Nanobody variants against a bacterial DUF4242 domain-containing protein

The target, a DUF4242 domain-containing protein from bacteria: MPRYVVERDLPDAGKLSSSDLQGISQKSCDVLEQLGPKVQWVESYVTDDKVYCVYISPDETLIRKHAELGEFPVTSIKEVKTIIDPTTAE

The starting nanobody (VHH), numbered sequentially along its chain: EVQLVESGGGLVQPGGSLRLSCAASGRAFSIYISGWYRQAPGKGRELVAGISALGRRTGYADSVKGRFTISRDNAKNTLYLQMNSLRPEDTAVYYCAFSVMLDISSDPEKYSYWGQGTLVTVSS

In silico complex, binder last:
Amino acid sequence: MPRYVVERDLPDAGKLSSSDLQGISQKSCDVLEQLGPKVQWVESYVTDDKVYCVYISPDETLIRKHAELGEFPVTSIKEVKTIIDPTTAE
Amino acid sequence: EVQLVESGGGLVQPGGSLRLSCAASGRAFSIYISGWYRQAPGKGRELVAGISALGRRTGYADSVKGRFTISRDNAKNTLYLQMNSLRPEDTAVYYCAFSVMLDISSDPEKYSYWGQGTLVTVSS
């Protein structure tokens, strides 16, 4: 099943408290529960002013619906074509 | 840390209008569901109006529907309440409240950040 990386512009995201991050995570889980098991949130990387979210989904439509229902900003959605790591050099 | 400062309260005659503002300290303001609560003397806090993080959904107490309008300007980190056709029973301290959650809630325990309040008095 395809993997996607979602880029979100969120000013001062790196300054969010642990309580805010817990609330964001709970909101995301609640929306995913509504959407059903075909879309899976893998993890998110929170930086100073951007959040990069990784999903497994059959297509981009469910990822956009997740953002619509949760009112999460979307700057771009990119399908992962391949994954590399140090073992790829072998 | 989020800090909230309300303004725009005062004394107004019945049928008059006021516009309340709530300025938030700049920090990912667009993640928060926001609301206006009010508390009259001897009563609990009552949700007046709520607005979703990007403003796509709003909710109002039945007692204010059609008279009050909630809005937000995420570029200015500001929440507003336009109050028209004011009645003596609208007299209360008005508070803005913010939280990260999916749906607007009438339960004040769900809100993480609160302002100090602004007094609205509707009297002849």

All structures and binding outcomes here are computed predictions, not measurements.

1. The binder's Arg57, in CDR2, forms a salt bridge with target Glu71. Is Arg57Asp predicted to bind better or worse than the starting design, our first reference? Neither; it is about the same, so the reference stays. Asp57 makes no lasting contact, and binder Ala28 loses its packing against target Leu10. The salt bridge appears dispensable in this design.

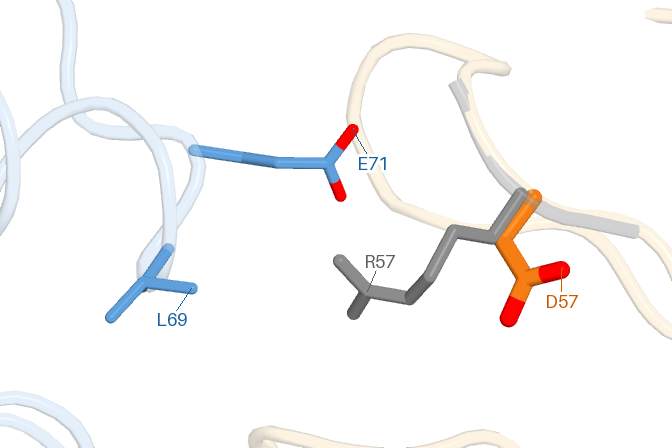
Arg57Asp, with the old side chain in gray, the new one in orange, and target Leu69 and Glu71 in blue. Only one of the repeated predictions is pictured each time, with dashes for its possible hydrogen bonds; the text counts only contacts that most of the models share.

2. Binder Arg27 (CDR1) hydrogen-bonds to the backbone of target Lys15 and pairs with target Asp20, Arg56 (CDR2) rests against target Glu71, and Ser112 (CDR3) has no stable partner. Weaker or stronger: the binder with Arg27Tyr + Arg56Tyr + Ser112Arg? Stronger, by prediction, and it becomes the reference. Tyr27, Tyr56 and Arg112 lie against target Lys15, Glu71 and Ser19, respectively. Aromatic rings may suit the aliphatic stems of lysine and glutamate, but no single replacement can be credited.

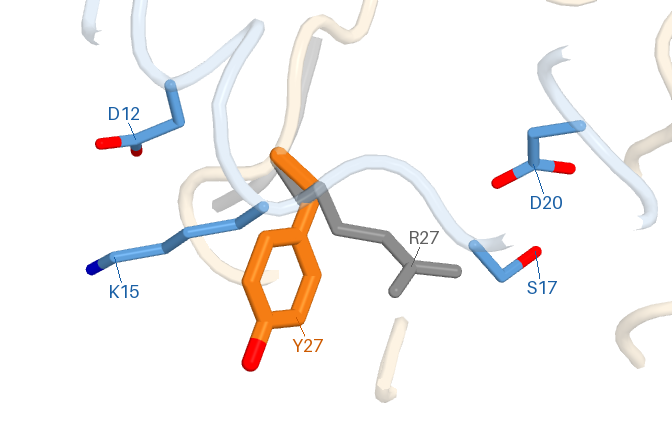
Arg27Tyr, with target Asp12, Lys15, Ser17 and Asp20.

3. Ala53, in CDR2, hydrogen-bonds through its backbone to target Glu71. Would Ala53Phe make the binder worse or better? Far worse in the prediction. The binder can no longer be placed reliably on the target, perhaps because a ring cannot fit where the backbone approaches so closely.

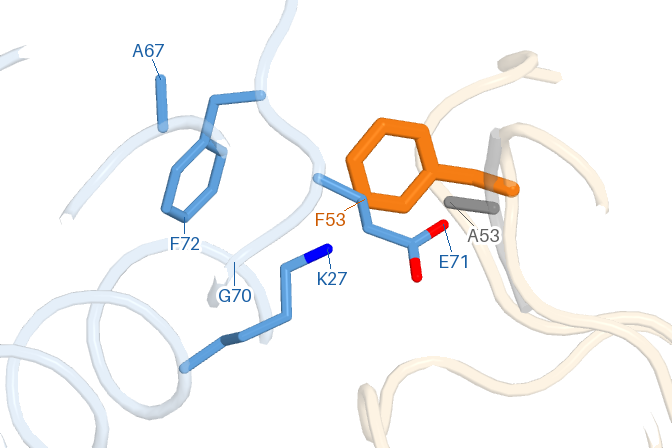
Ala53Phe laid onto the earlier design's pose, with target Lys27, Gly70, Glu71 and Phe72.

4. Gly55, in the same loop, only grazes target Glu71. Would you keep Gly55Arg or drop it? Drop it; predicted binding suffers badly. No convincing complex emerges. The loop may depend on glycine's small size or its unusual freedom of backbone angles.

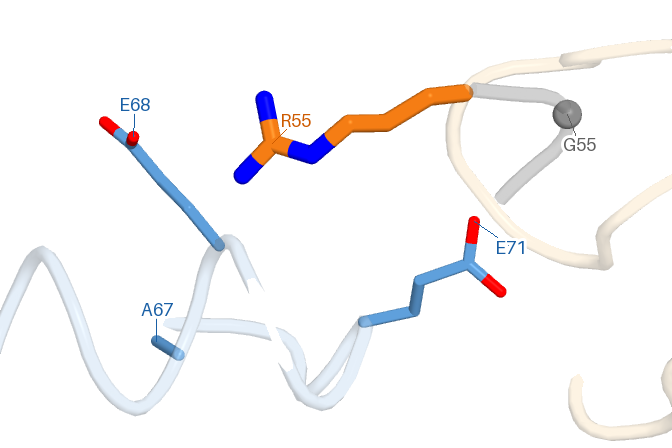
Gly55Arg, with target Ala67, Glu68 and Glu71.

5. In CDR1, Ala28 contacts target Leu10, and Tyr32 both leans on and hydrogen-bonds to target Asp20; in CDR2, Arg57 pairs with target Glu71. Is Ala28Gln + Tyr32Ser + Arg57Lys enhancing, neutral or detrimental? Strongly detrimental to predicted affinity. The binding geometry becomes uncertain. Crowding at position 28 or loss of the tyrosine ring could be responsible, but the effects cannot be separated.

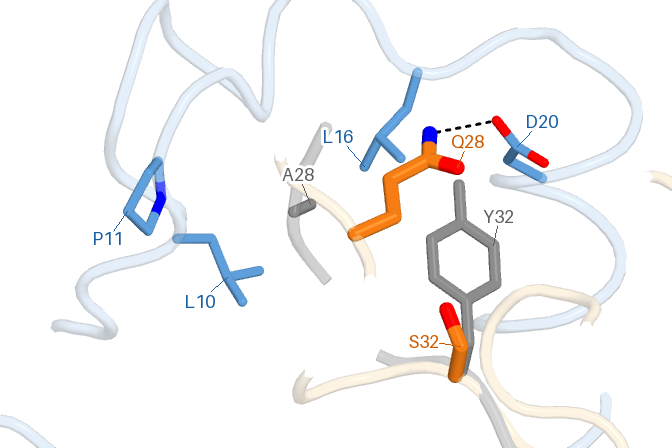
Ala28Gln and Tyr32Ser, with target Leu10, Pro11, Leu16 and Asp20.

6. Ser52, in CDR2, hydrogen-bonds to target Glu71. Does Ser52Gly bind better or worse than the reference? Better; predicted binding improves, and this is the new reference. Gly52 hardly reaches Glu71, but binder Tyr56 gains a backbone hydrogen bond to it. Binder Leu54 and Ile31 gain contacts with target Phe72 and Asp20, respectively, while binder Arg112 loses its packing against target Ser19. Removing the side chain probably lets the loop settle around the glutamate.

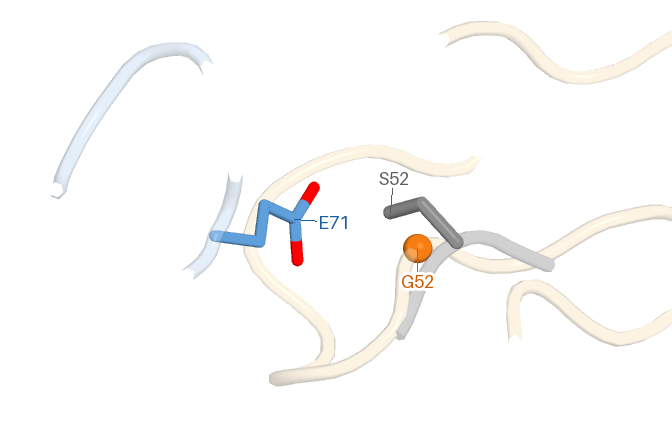
Ser52Gly, with target Glu71.

7. Binder Tyr32 lies against target Asp20 and hydrogen-bonds to it. Weaker or stronger: the binder with Tyr32Trp? Weaker, as modelled. Trp32 only brushes Asp20, and binder Ile31 loses its contact there. Binder Tyr27 gains a hydrogen bond and Arg112 a salt bridge to that aspartate, but these apparently cannot make up for a well-placed tyrosine.

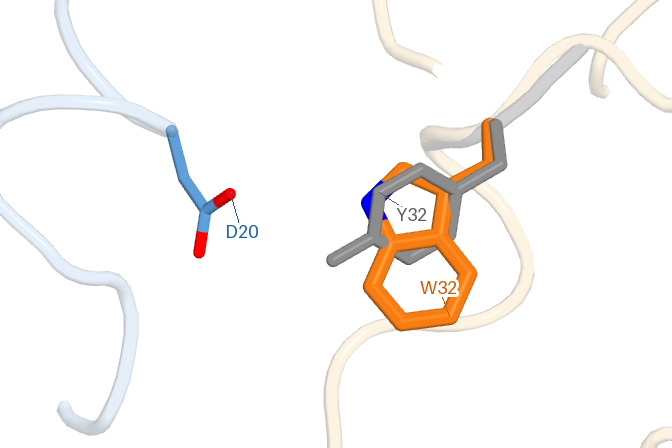
Tyr32Trp, with target Asp20.

8. The backbones of binder Ala53 and Leu54 bond to target Glu71, and Leu54 lies against target Glu71, Phe72 and Pro73. Leu102, in CDR3, meets target Lys27 and Val31. Would Ala53Trp + Leu54Ile + Leu102Phe make binding worse or better? Far worse, by prediction, with no dependable arrangement of the two proteins. Bulk at position 53 is a plausible cause, given Ala53Phe, though the other replacements may contribute.

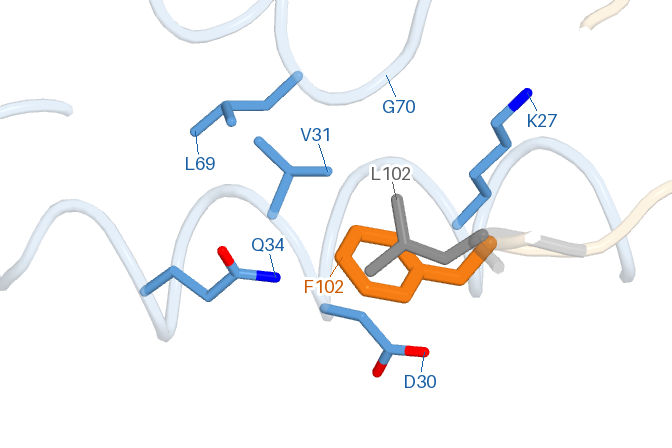
Leu102Phe, with target Lys27, Asp30, Val31 and Gln34.

9. Binder Tyr56 rests on target Glu68 and Glu71 and bonds to the latter through its backbone. Would you keep Tyr56Gly or drop it? Drop it; computed binding falls sharply. Gly56 scarcely contacts Glu71, binder Gly55 and Arg57 lose their backbone bonds to it, and binder Leu54 leaves target Phe72. The side chain seems to support the whole loop's fit as well as making its own contacts.

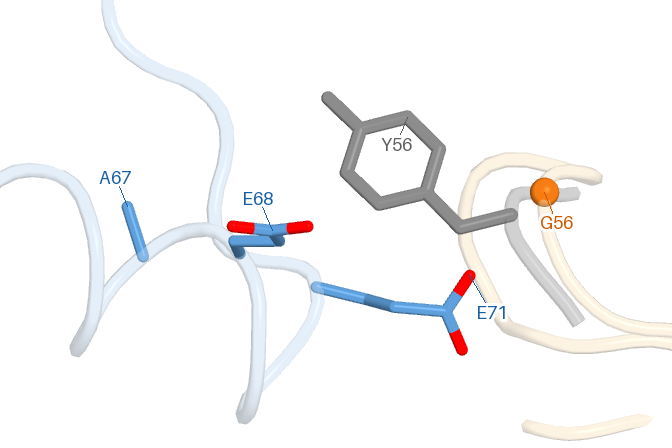
Tyr56Gly, with target Ala67, Glu68 and Glu71.

10. Binder Tyr32 offers target Asp20 both a hydrogen bond and a packing surface. Is Tyr32Asp enhancing, neutral or detrimental? Highly detrimental to predicted affinity. Asp32 finds no steady partner, and packing is lost between binder Ile31 and target Asp20 and between binder Arg57 and target Glu71. Aspartate is probably too short here, and its charge would tend to repel Asp20.

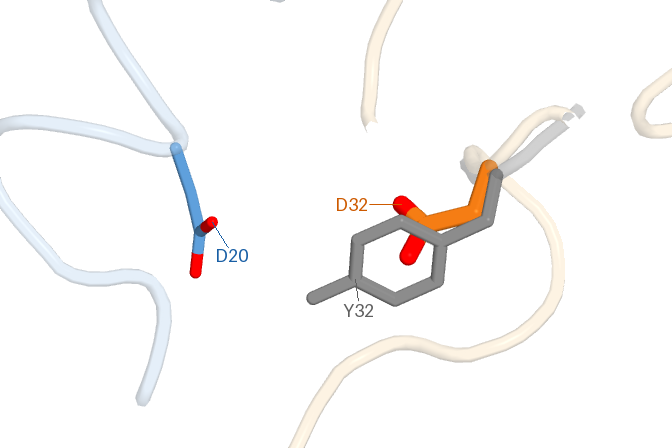
Tyr32Asp, with target Asp20.

11. Binder Gly52 makes only a glancing contact with target Glu71. Does Gly52Tyr bind better or worse than the reference? Much worse; predicted binding drops steeply. Tyr52 does press against Glu71, but binder Gly55 and Tyr56 lose their backbone bonds to it, and binder Ile31 parts from target Asp20. The ring likely obstructs the loop's approach, so one added contact comes at the cost of more useful ones.

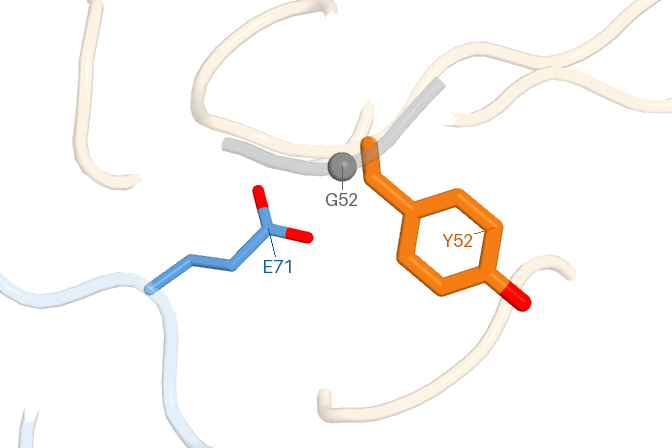
Gly52Tyr, with target Glu71.

12. Ile31, in CDR1, sits among target Leu10, Leu16, Asp20 and Ile24. Binder Gly55 and Tyr56 make backbone bonds to target Glu71, and Tyr56 also lies against target Glu68 and Glu71. Weaker or stronger: the binder with Ile31Val + Gly55His + Tyr56Trp? Much weaker in the prediction, which yields no trustworthy complex. Losing Gly55 may be enough, as Gly55Arg suggests, so this says little about Val31 or Trp56 alone.

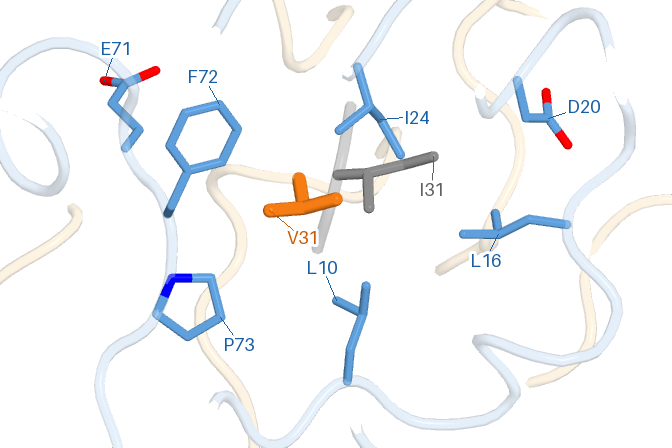
Ile31Val, with target Leu10, Leu16, Asp20 and Ile24.

13. Binder Gly52 skims target Glu71, Leu54 bonds to that glutamate and covers target Glu71 to Pro73, and binder Arg112 hydrogen-bonds to target Ser19. Would Gly52Lys + Leu54Phe + Arg112Asn make binding worse or better? Far worse, as computed. The binder's placement is too uncertain to assign contacts. Crowding in CDR2 would agree with Gly52Tyr, but no replacement is isolated here.

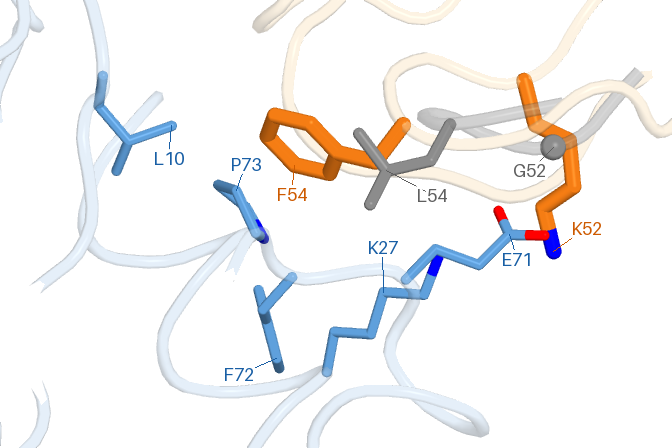
Leu54Phe and Gly52Lys, with target Leu10, Lys27, Glu71, Phe72 and Pro73.

14. Binder Leu54 spans target Glu71, Phe72 and Pro73, with a backbone bond to Glu71. Would you keep Leu54Ile or drop it? Drop it; predicted binding suffers greatly. Ile54 retains the bond and packing with Glu71 but loses Phe72 and Pro73. Isoleucine branches closer to the backbone than leucine does, so shape seems to matter even when size and hydrophobicity match.

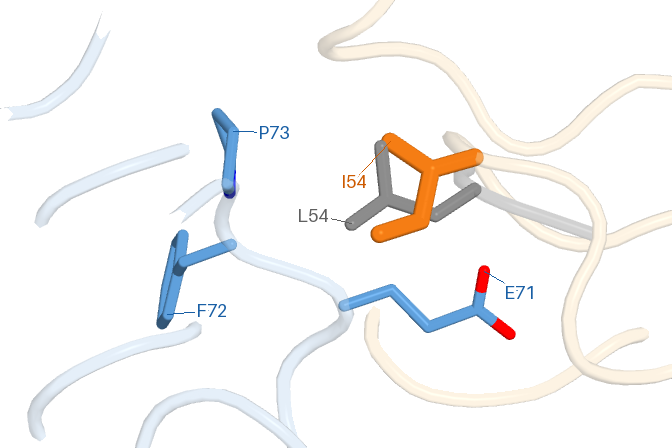
Leu54Ile, with target Glu71, Phe72 and Pro73.

15. Met101, in CDR3, has only marginal contact with target Lys27. Is Met101Phe enhancing, neutral or detrimental? Detrimental to modelled affinity. Phe101 touches Lys27 just as lightly, so the contacts do not explain the decline.

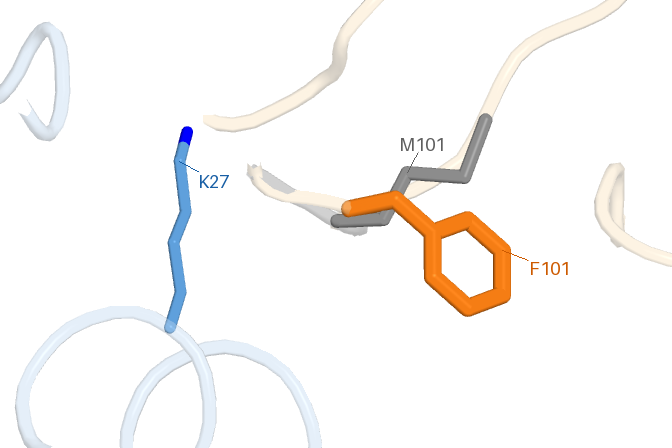
Met101Phe, with target Lys27.

16. In the current reference, binder Gly55 makes a backbone hydrogen bond to target Glu71. Does Gly55Asn bind better or worse? Far worse; predicted binding drops, and no reliable binding mode is found. Asparagine can often stand in for glycine in turns, so this result, alongside Gly55Arg, suggests a need for glycine itself.

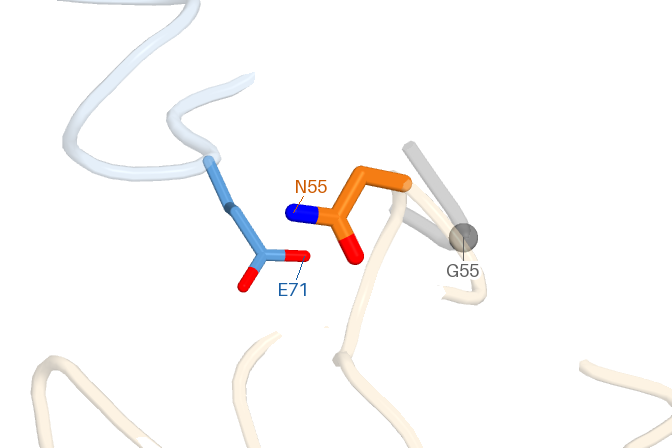
Gly55Asn, with target Glu71.

17. Binder Ala53 also holds target Glu71 through its backbone. Weaker or stronger: the binder with Ala53Arg? Much weaker, by prediction, and the complex is poorly defined. A positive charge near a glutamate might seem attractive, but arginine is large, like the phenylalanine and tryptophan tried here, and lack of room is the likely common problem.

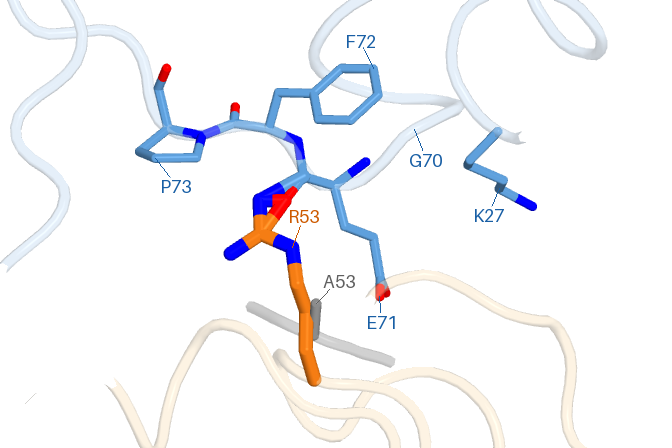
Ala53Arg, with target Lys27, Gly70, Glu71, Phe72 and Pro73.

18. Gly26, in CDR1, has no persistent contact with the target. Would you keep Gly26Leu or drop it? Keep it; predicted binding improves greatly, and this variant becomes the reference. Leu26 has no persistent contact either, and binder Ile31 loses its packing against target Asp20, so the contacts do not account for the gain. One possibility is that replacing a flexible glycine steadies CDR1.

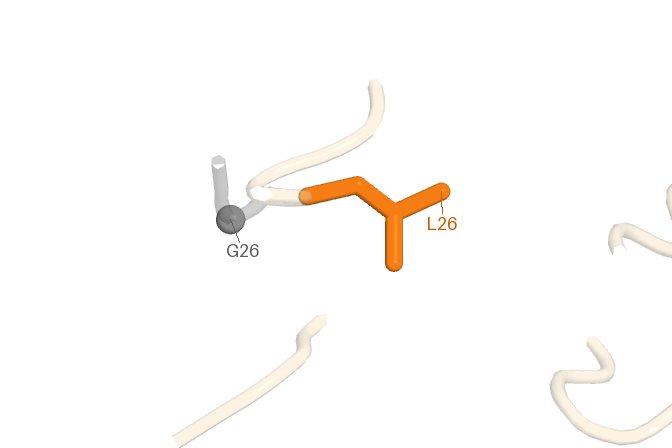
Gly26Leu, with no target residue close enough to be drawn.

19. Val100, in CDR3, nestles against target Asp20, Gly23 and Ile24. Would Val100Ile make binding worse or better? Neither; it is predicted to be about the same, and the reference stays. Ile100 meets the same residues, while binder Tyr32 loses its bond and packing with Asp20 and binder Tyr113 loses its packing there. The extra carbon seems to fit, but with no net benefit.

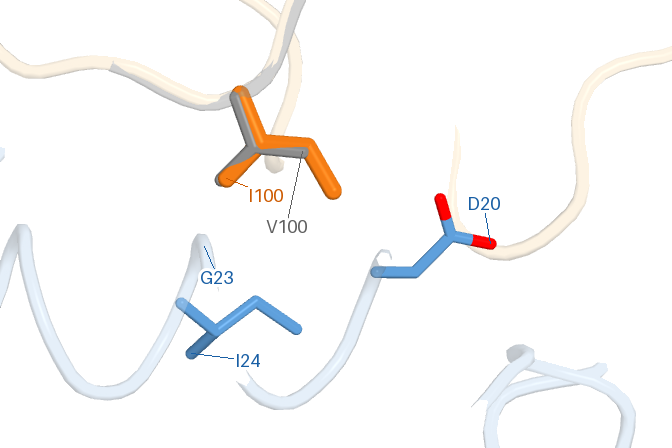
Val100Ile, with target Asp20, Gly23 and Ile24.

The best design overall is variant 18, which carries Gly26Leu + Arg27Tyr + Ser52Gly + Arg56Tyr + Ser112Arg. It is predicted to bind far better than the starting design, and its interface is modelled with confidence.

Its sequence: EVQLVESGGGLVQPGGSLRLSCAASLYAFSIYISGWYRQAPGKGRELVAGIGALGYRTGYADSVKGRFTISRDNAKNTLYLQMNSLRPEDTAVYYCAFSVMLDISSDPEKYRYWGQGTLVTVSS

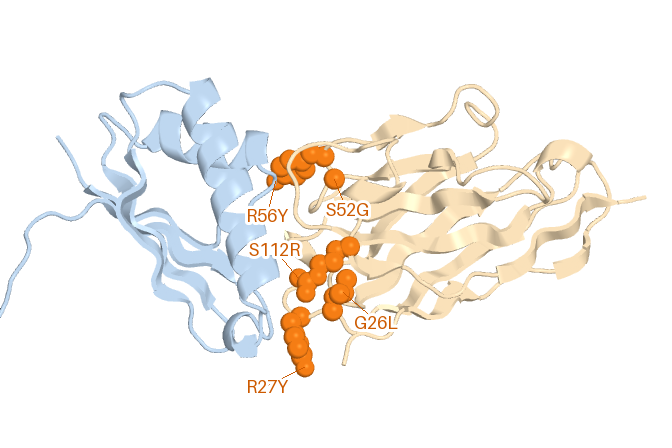
The whole final complex, with the target in pale blue, the binder in pale orange, and side chains that differ from the start as orange spheres.

What does this target want from a binder? The predictions favor a CDR2 that surrounds target Glu71 with backbone hydrogen bonds from binder positions 53 to 57. That arrangement does best with small residues (Gly52, Ala53 and Gly55), leucine at 54 to reach target Phe72 and Pro73, and a substantial side chain such as tyrosine at 56. Binder Arg57 adds a salt bridge, although reversing its charge changes little in the starting design.

Elsewhere, the favored design sets nonpolar side chains against largely nonpolar patches. Binder Ala28 and Ile31 meet target Leu10 and Leu16, while binder Val100 and Leu102 lie along the target helix from Asp20 to Val31, with isoleucine also tolerated at 100. Target Asp20 takes hydrogen bonds from binder Tyr32 and Tyr113 and a salt bridge from Arg112, and binder Tyr27 rests on target Asp12 and Lys15. The separate worth of Tyr27 and Arg112 is untested, whereas leucine at binder position 26 is favored over glycine without any steady target contact.

The predictions argue against bulk at binder positions 52 and 53, replacing Gly55, isoleucine at 54, glycine at 56, tryptophan or aspartate at 32, and phenylalanine at 101. Above all, they favor side chains that leave the CDR2 backbone free to close around target Glu71.